Engineer: The design is a nanobody against a beta-lactamase-related domain-containing protein from Burkholderiaceae.

Target: MKKRRISPEEFISKVNAELPRMPGYVHGMCVFLYPDGVDAAYASGYDVHPKSALTRGVVGYAASQVLFYFDVNPQISRVP

Starting nanobody: QVQLQESGGGLVQAGGSLRLSCAASGRTSSIFTMGWFRQAPGKEREFVAAVRWPDDSTYYADSVKGRFTISRDNAKNTVFLQMNSLKPEDTAVYYCAGRRSIHLSSDVDRYNYWGKGTQVTVSS

This is the structural model for those sequences.
Amino acid sequence: MKKRRISPEEFISKVNAELPRMPGYVHGMCVFLYPDGVDAAYASGYDVHPKSALTRGVVGYAASQVLFYFDVNPQISRVP
Amino acid sequence: QVQLQESGGGLVQAGGSLRLSCAASGRTSSIFTMGWFRQAPGKEREFVAAVRWPDDSTYYADSVKGRFTISRDNAKNTVFLQMNSLKPEDTAVYYCAGRRSIHLSSDVDRYNYWGKGTQVTVSS
Repeated sequence: MKKRRISPEEFISKVNAELPRMPGYVHGMCVFLYPDGVDAAYASGYDVHPKSALTRGVVGYAASQVLFYFDVNPQISRVP
Repeated sequence: QVQLQESGGGLVQAGGSLRLSCAASGRTSSIFTMGWFRQAPGKEREFVAAVRWPDDSTYYADSVKGRFTISRDNAKNTVFLQMNSLKPEDTAVYYCAGRRSIHLSSDVDRYNYWGKGTQVTVSS
């Protein structure tokens, strides 16, 4: 089954929608296009808030759910 | 490619209440902070209130604290300003504003998107 393509903006929207369903979710966790405040056309990646190992782990679950169904174009990665 | 549309302004007597709404449309998925500013004739645009999406944290100008409540509807990309105990000094054009940053700000220069404004007039 071929995956549908989504934009980086759609990707962060879908990841943010998945986050509350993930194990370890804490209210206020989110992803956003990097750098913070950037116009989507110039985003170089995405980041998590709050910046912690817990948030990165929970976001990892959510992002995996989205990437199972969608390809992100242009490609975008979580910043270190 | 983001549009903000205010509604709910009008004429109200001192001591009364109004509820403003701001609907965001277009490429809104990266707007994380929304707020309200106001501008009275002959004055600079001033901060009223802001809310951020991730945790619904809020921030209010001292002049409205305890009287105004900002809130939002996550499902509809809509922000509300409940204005109670209105005073003639609250008379202004109220502007909705949006910010791509996940951080609250009271600085007008930090907001990326603006509505056209809605008039609120408080009579004595």

How does it sit?

Analyst: Every structure and binding effect here comes from computation rather than measurement. Numbering is sequential along each chain, with no antibody scheme. In CDR1, R27 forms a salt bridge with target E9, S29 hydrogen-bonds to E9's backbone, and F32 meets the target's own F32. In CDR2, W53 rests against target N16, P54 against G28 and C30, and D55's backbone bonds to H27. In CDR3, R100 lies along target G37 to D39, bonding to the G37 and V38 backbone. S101 and the backbone of I102 bond to target D36, while I102's side chain meets target F32 and H49.

Engineer: What do D55L, R100F and S101E do to binding?

Analyst: Predicted binding holds about steady, but in a different pose. L55 trades the H27 bond for contact with target C30, F32 and H49, F100 has no stable partner, and E101 bonds to target S13 instead of D36. New contacts may offset the lost ones. The starting design remains the current lead.

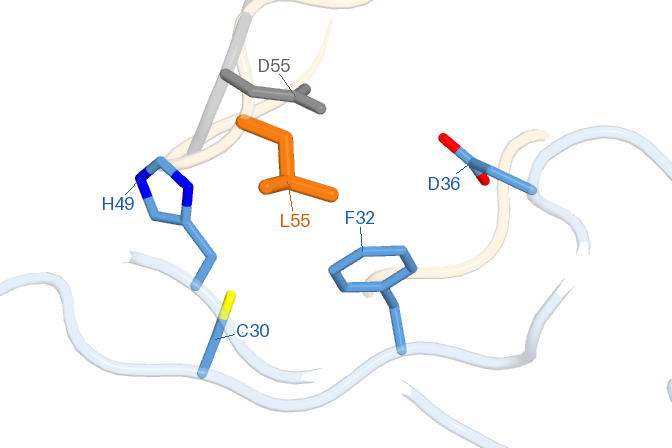
D55L near target C30, F32, D36 and H49, with the old binder overlaid on the new pose, the old side chain gray, the new orange and target residues blue. Dashes in these pictures mark polar contacts in a single prediction; the discussion ignores those that don't recur across predictions.

Engineer: Is the candidate with W53L and H103E a poorer binder than the current lead?

Analyst: No, it is predicted to bind far better, and becomes the lead. L53 gives up the tryptophan's contact with target N16, and E103, like the histidine, only grazes target D36. Elsewhere, binder D56 gains a hydrogen bond to H27, and I102 settles against D36. Removing a bulky ring may let the loops seat better, but neither mutation can be credited separately.

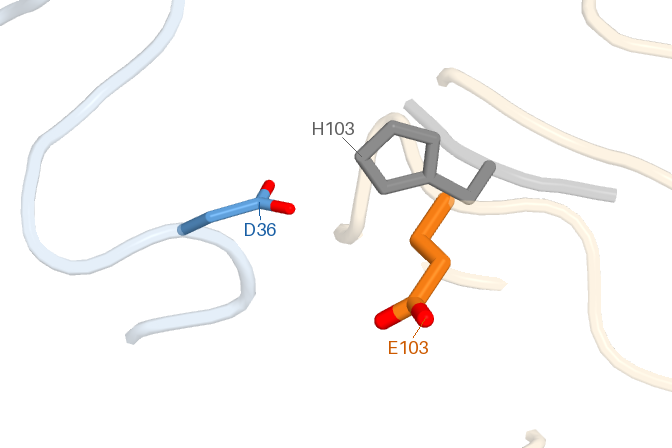
H103E beside target D36.

Engineer: Is the I102Y candidate stronger or weaker?

Analyst: Far weaker, by prediction. The isoleucine fits against target F32, D36 and H49, and with tyrosine no reliable pose emerges. That spot probably suits a compact hydrophobic side chain better than a long ring with a polar tip.

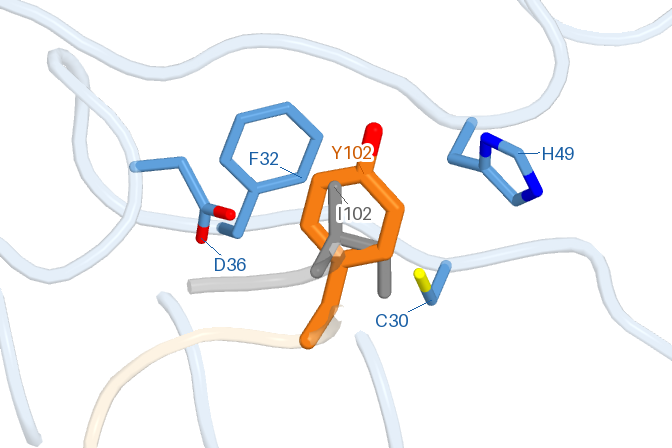
I102Y with target C30, F32, D36 and H49.

Engineer: Do S30D, R52E and P54Y favour binding or disfavour it?

Analyst: They disfavour it in the model. D30 and E52 lose their predecessors' faint contacts with target E9 and H49. Y54 keeps C30 and bonds to N16, but loses the proline's contact and backbone bond with G28. The R27–E9 salt bridge, R100–V38 bond and I102–D36 packing also go. An acid near E9 may be repelled, though the blame cannot be divided.

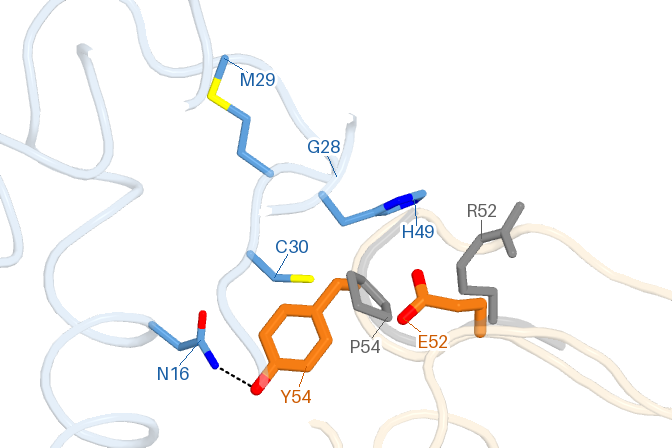
P54Y and R52E with target N16, G28, M29, C30 and H49.

Engineer: Are F32A, R52A and I102R harmful or helpful to the complex?

Analyst: Very harmful, as computed, leaving no trustworthy pose. In the lead, binder F32 touches target I12 and F32, R52 brushes H49, and I102 also meets target F32. Removing a ring and putting a charge at 102 plausibly spoils that shared hydrophobic patch.

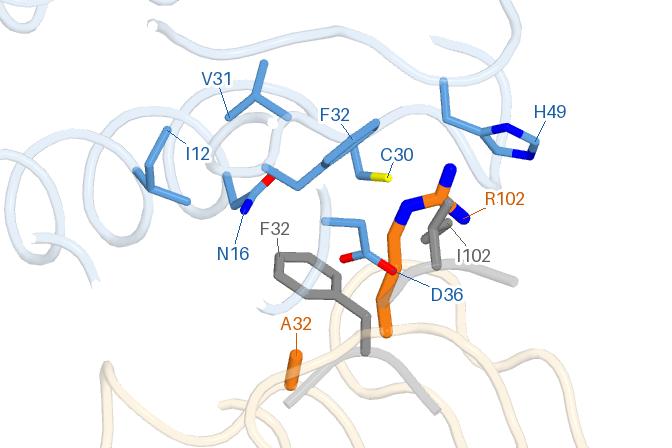
I102R and F32A with target I12, N16, C30, V31, F32, D36 and H49.

Engineer: What does S30I do?

Analyst: It strengthens predicted binding, and joins the lead. Serine hardly reaches target E9, whereas isoleucine lies against it. Glutamate has a nonpolar stem beneath its charge, which the larger hydrophobic side chain may cover.

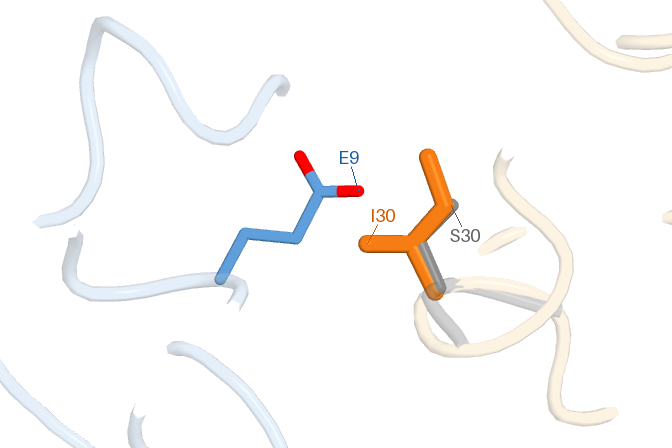
S30I beside target E9.

Engineer: Do R27H, R100Y and S101R make a poorer binder?

Analyst: Yes, a far poorer one is predicted, with no dependable pose. They replace the residues bonding to target E9, the G37–V38 backbone and D36. Histidine is shorter than arginine and mostly uncharged, and tyrosine has fewer hydrogen-bond donors, but any of the changes could be responsible.

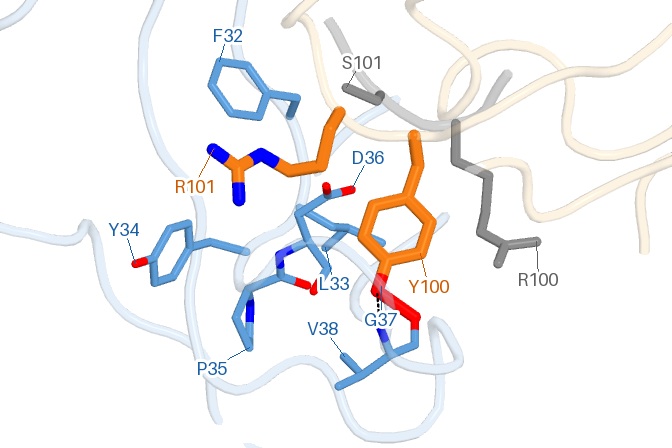
R100Y and S101R along target F32 to V38.

Engineer: Is the D109E candidate stronger or weaker than the current lead?

Analyst: Neither, it is modelled about on par and is not kept. Neither acid at this CDR3 position holds a target contact. Binder E103 comes close to the like-charged target D36, with no evident net cost.

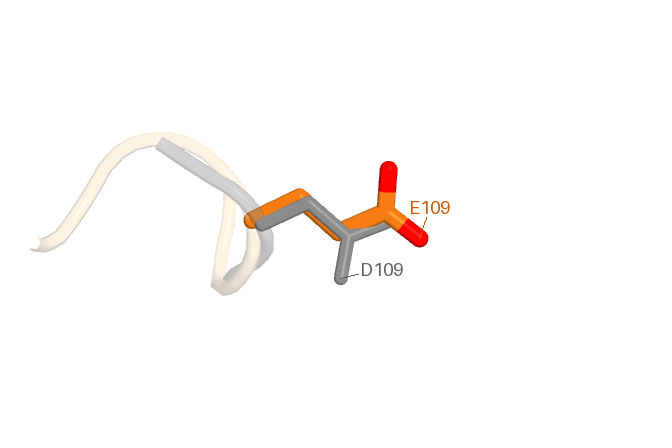
D109E, with no target residue near enough to draw.

Engineer: Does R52S favour binding or disfavour it?

Analyst: The prediction disfavours it. Serine loses arginine's light touch on target H49, I102 stops packing against D36, and E103 nears that acid, although P54 gains a backbone bond with target G28. The long arginine may help position neighbouring residues, which would also fit the glutamate and alanine candidates.

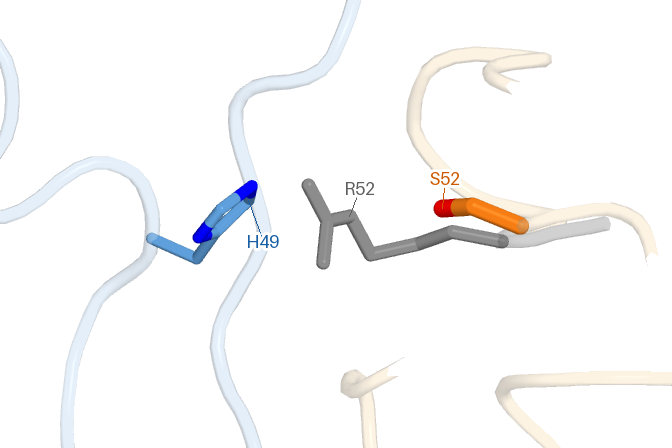
R52S near target H49.

Engineer: Are S29Q, I30K and I102F harmful or helpful?

Analyst: Predicted to be very harmful, and the pose becomes uncertain. The lead has S29 against target S13, I30 against E9, and I102 against F32, D36 and H49. A ring at 102 is suspect, given the tyrosine result, but phenylalanine is not isolated here.

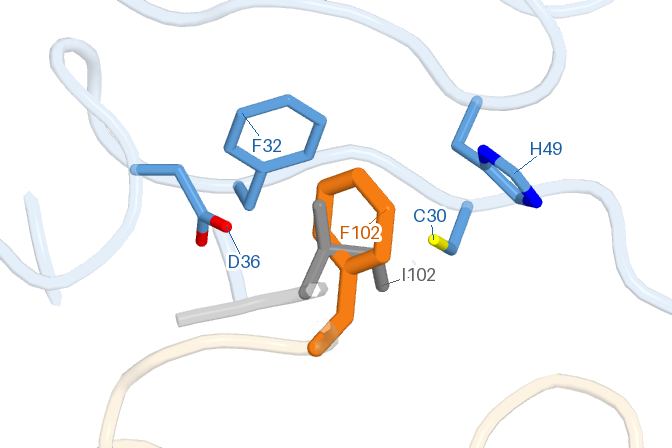
I102F with target C30, F32, D36 and H49.

Engineer: What does S101H do to binding?

Analyst: It greatly weakens it in the model. Histidine swaps serine's bond to target D36 for one to that residue's backbone, and touches D36 and G37. Binder E103's backbone also bonds to D36, with the two acids close, while R100 loses V38 and D39. The ring seems to gain its contacts by displacing its neighbour.

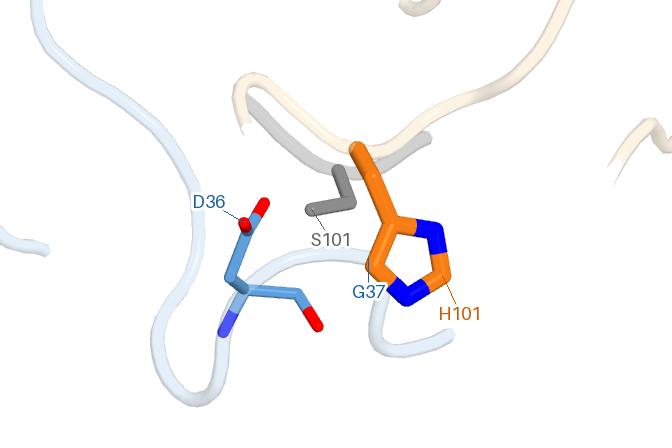
S101H with target D36 and G37.

Engineer: Is the candidate with P54Y and S101Y a poorer binder?

Analyst: Yes, it is expected to be far poorer. Y54 again trades target G28 for N16, and Y101 lies against D36 and G37 without serine's bond. R100 gains a salt bridge with D39 but loses its G37 bond and V38 packing, and binder F32 leaves target I12. The added bulk may unseat the loops.

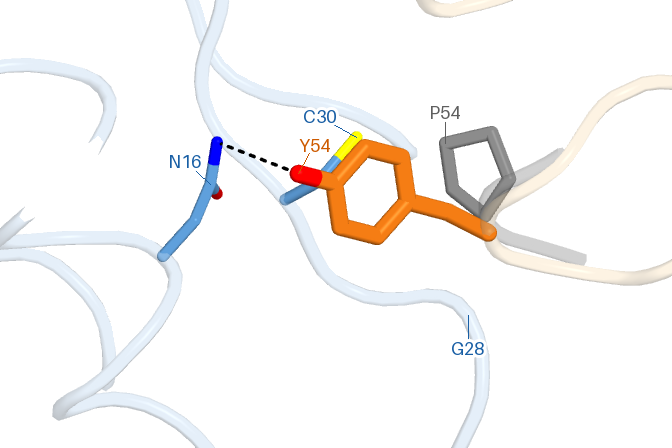
P54Y with target N16, G28 and C30.

Engineer: Stronger or weaker with P54M and I102A?

Analyst: Far weaker by prediction, with no convincing placement. Methionine lacks the rigidity of the proline against target G28 and C30, and alanine is probably too short to cover target F32 and H49. Either could matter.

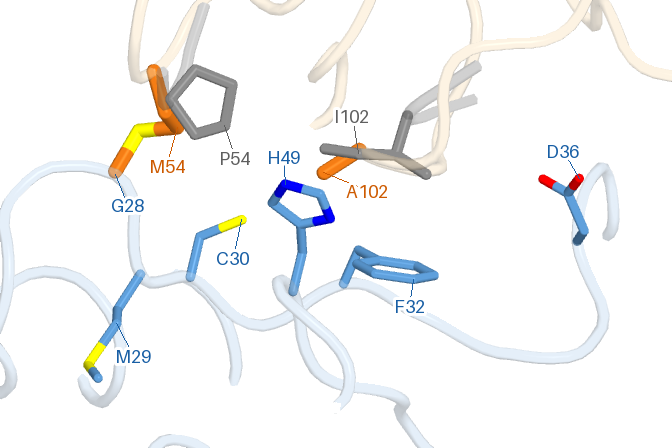
P54M and I102A with target G28, M29, C30, F32, D36 and H49.

Engineer: Do R27Y, I30K and P54T favour binding?

Analyst: They strongly disfavour it, as computed. Y27 loses the salt bridge with target E9, which K30 takes up in place of isoleucine's packing. T54 keeps C30 but not G28. Binder F32 also loses I12, D56 loses H27, and R100 loses its V38 bond. Relocating the salt bridge apparently cannot make up for all that.

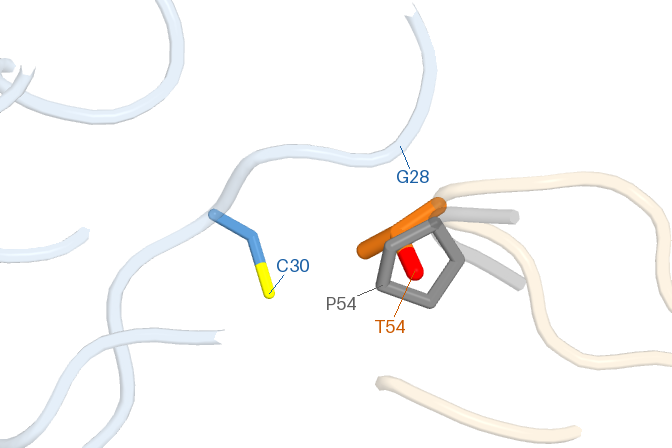
P54T with target G28 and C30.

Engineer: Are D56G, S106D and R110K harmful or helpful?

Analyst: Helpful in the prediction, and all three enter the lead. G56 gives up the bond to target H27, and positions 106 and 110 have no lasting target contact before or after. Binder R52 now rests against H49. Glycine might let CDR2 relax, but the contacts do not clearly explain the gain.

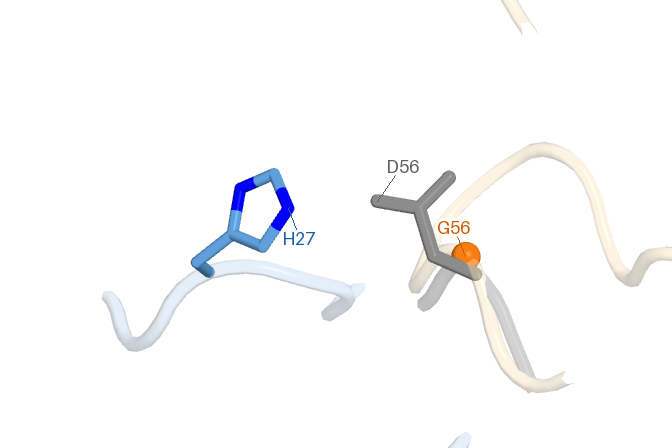
D56G near target H27.

Engineer: What does S101T do?

Analyst: It sharply weakens predicted binding, and no reliable pose remains. Threonine keeps the hydroxyl that serine offers target D36 but adds a methyl branch, which suggests very little spare room in this pose.

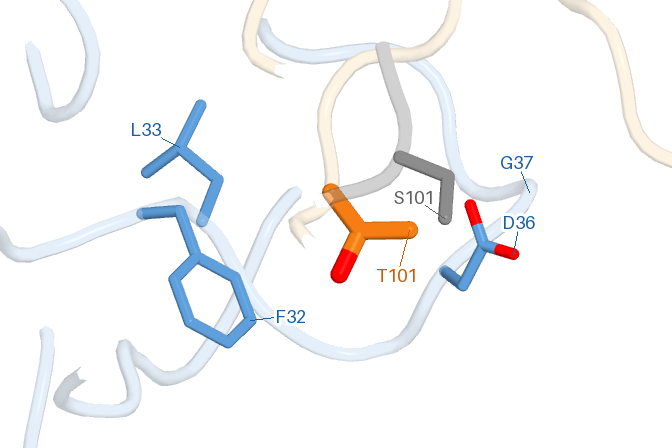
S101T with target F32, L33, D36 and G37.

Engineer: Does R100S make a poorer binder?

Analyst: Yes, far poorer in the model. Arginine spans target G37 to D39 and bonds to backbone there, while serine only touches G37. Binder F32 also loses contact with target V31. This pose seems to need arginine's reach and hydrogen-bond donors.

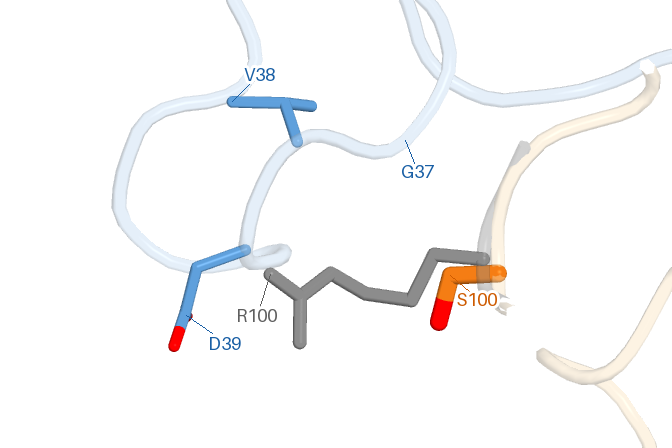
R100S with target G37, V38 and D39.

Engineer: Stronger or weaker with R27L and F32Y?

Analyst: Far weaker, by prediction. L27 loses the salt bridge with target E9. Y32 keeps target C30, V31 and F32 and bonds to N16 and the V31 backbone, but loses I12. The lost charge pair or the added hydroxyl could be the cost.

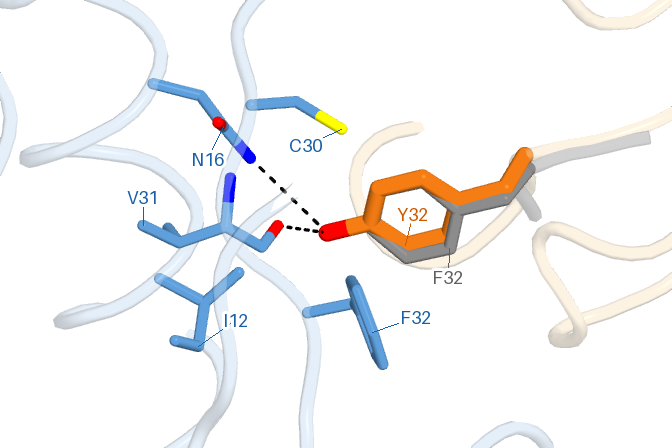
F32Y with target I12, N16, C30, V31 and F32.

Engineer: Which design comes out best overall?

Analyst: The one carrying S30I, W53L, D56G, H103E, S106D and R110K. It is predicted to bind far better than the start, with a confidently modelled interface.

Final nanobody: QVQLQESGGGLVQAGGSLRLSCAASGRTSIIFTMGWFRQAPGKEREFVAAVRLPDGSTYYADSVKGRFTISRDNAKNTVFLQMNSLKPEDTAVYYCAGRRSIELSDDVDKYNYWGKGTQVTVSS

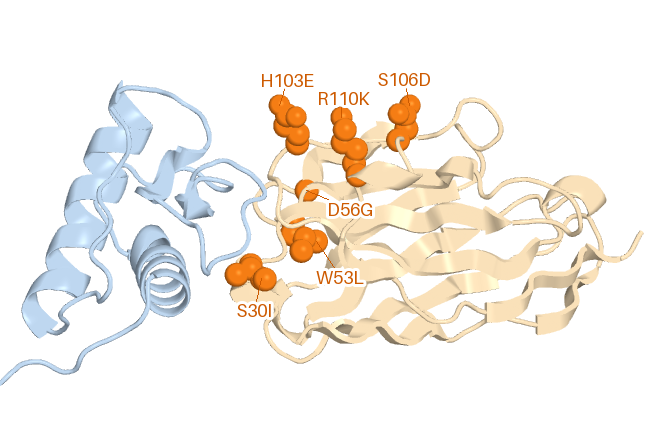
The final complex, with the target pale blue, the binder pale orange and side chains that differ from the start as orange spheres.

Engineer: What does this target want from a binder?

Analyst: The predictions favour a hydrophobic centre with polar anchors around it. Binder F32 supplies a ring against target I12 and the C30–F32 strand, and I102 a medium, branched side chain against target F32, D36 and H49. Small S101 bonds to D36, and long R100 grips the G37–D39 loop. Target E9 suits a positive charge at 27 and hydrophobic cover at 30.

In CDR2, they favour keeping R52 against target H49 and P54 against C30, though proline's replacements all come with other mutations. D55 touches target G28 and bonds to H49, and framework R72 bonds to H27. E103 sits near the like-charged D36, so its presence does not show that an acid is preferred there.

In this pose, the predictions argue against enlarging 101, shortening 100 or 52, and placing a ring, a charge or alanine at 102. The one candidate that replaces 100 and 101 without a predicted loss docks differently. Above all, they discourage adding a hydrogen bond or salt bridge at the expense of the contacts holding these loops in place.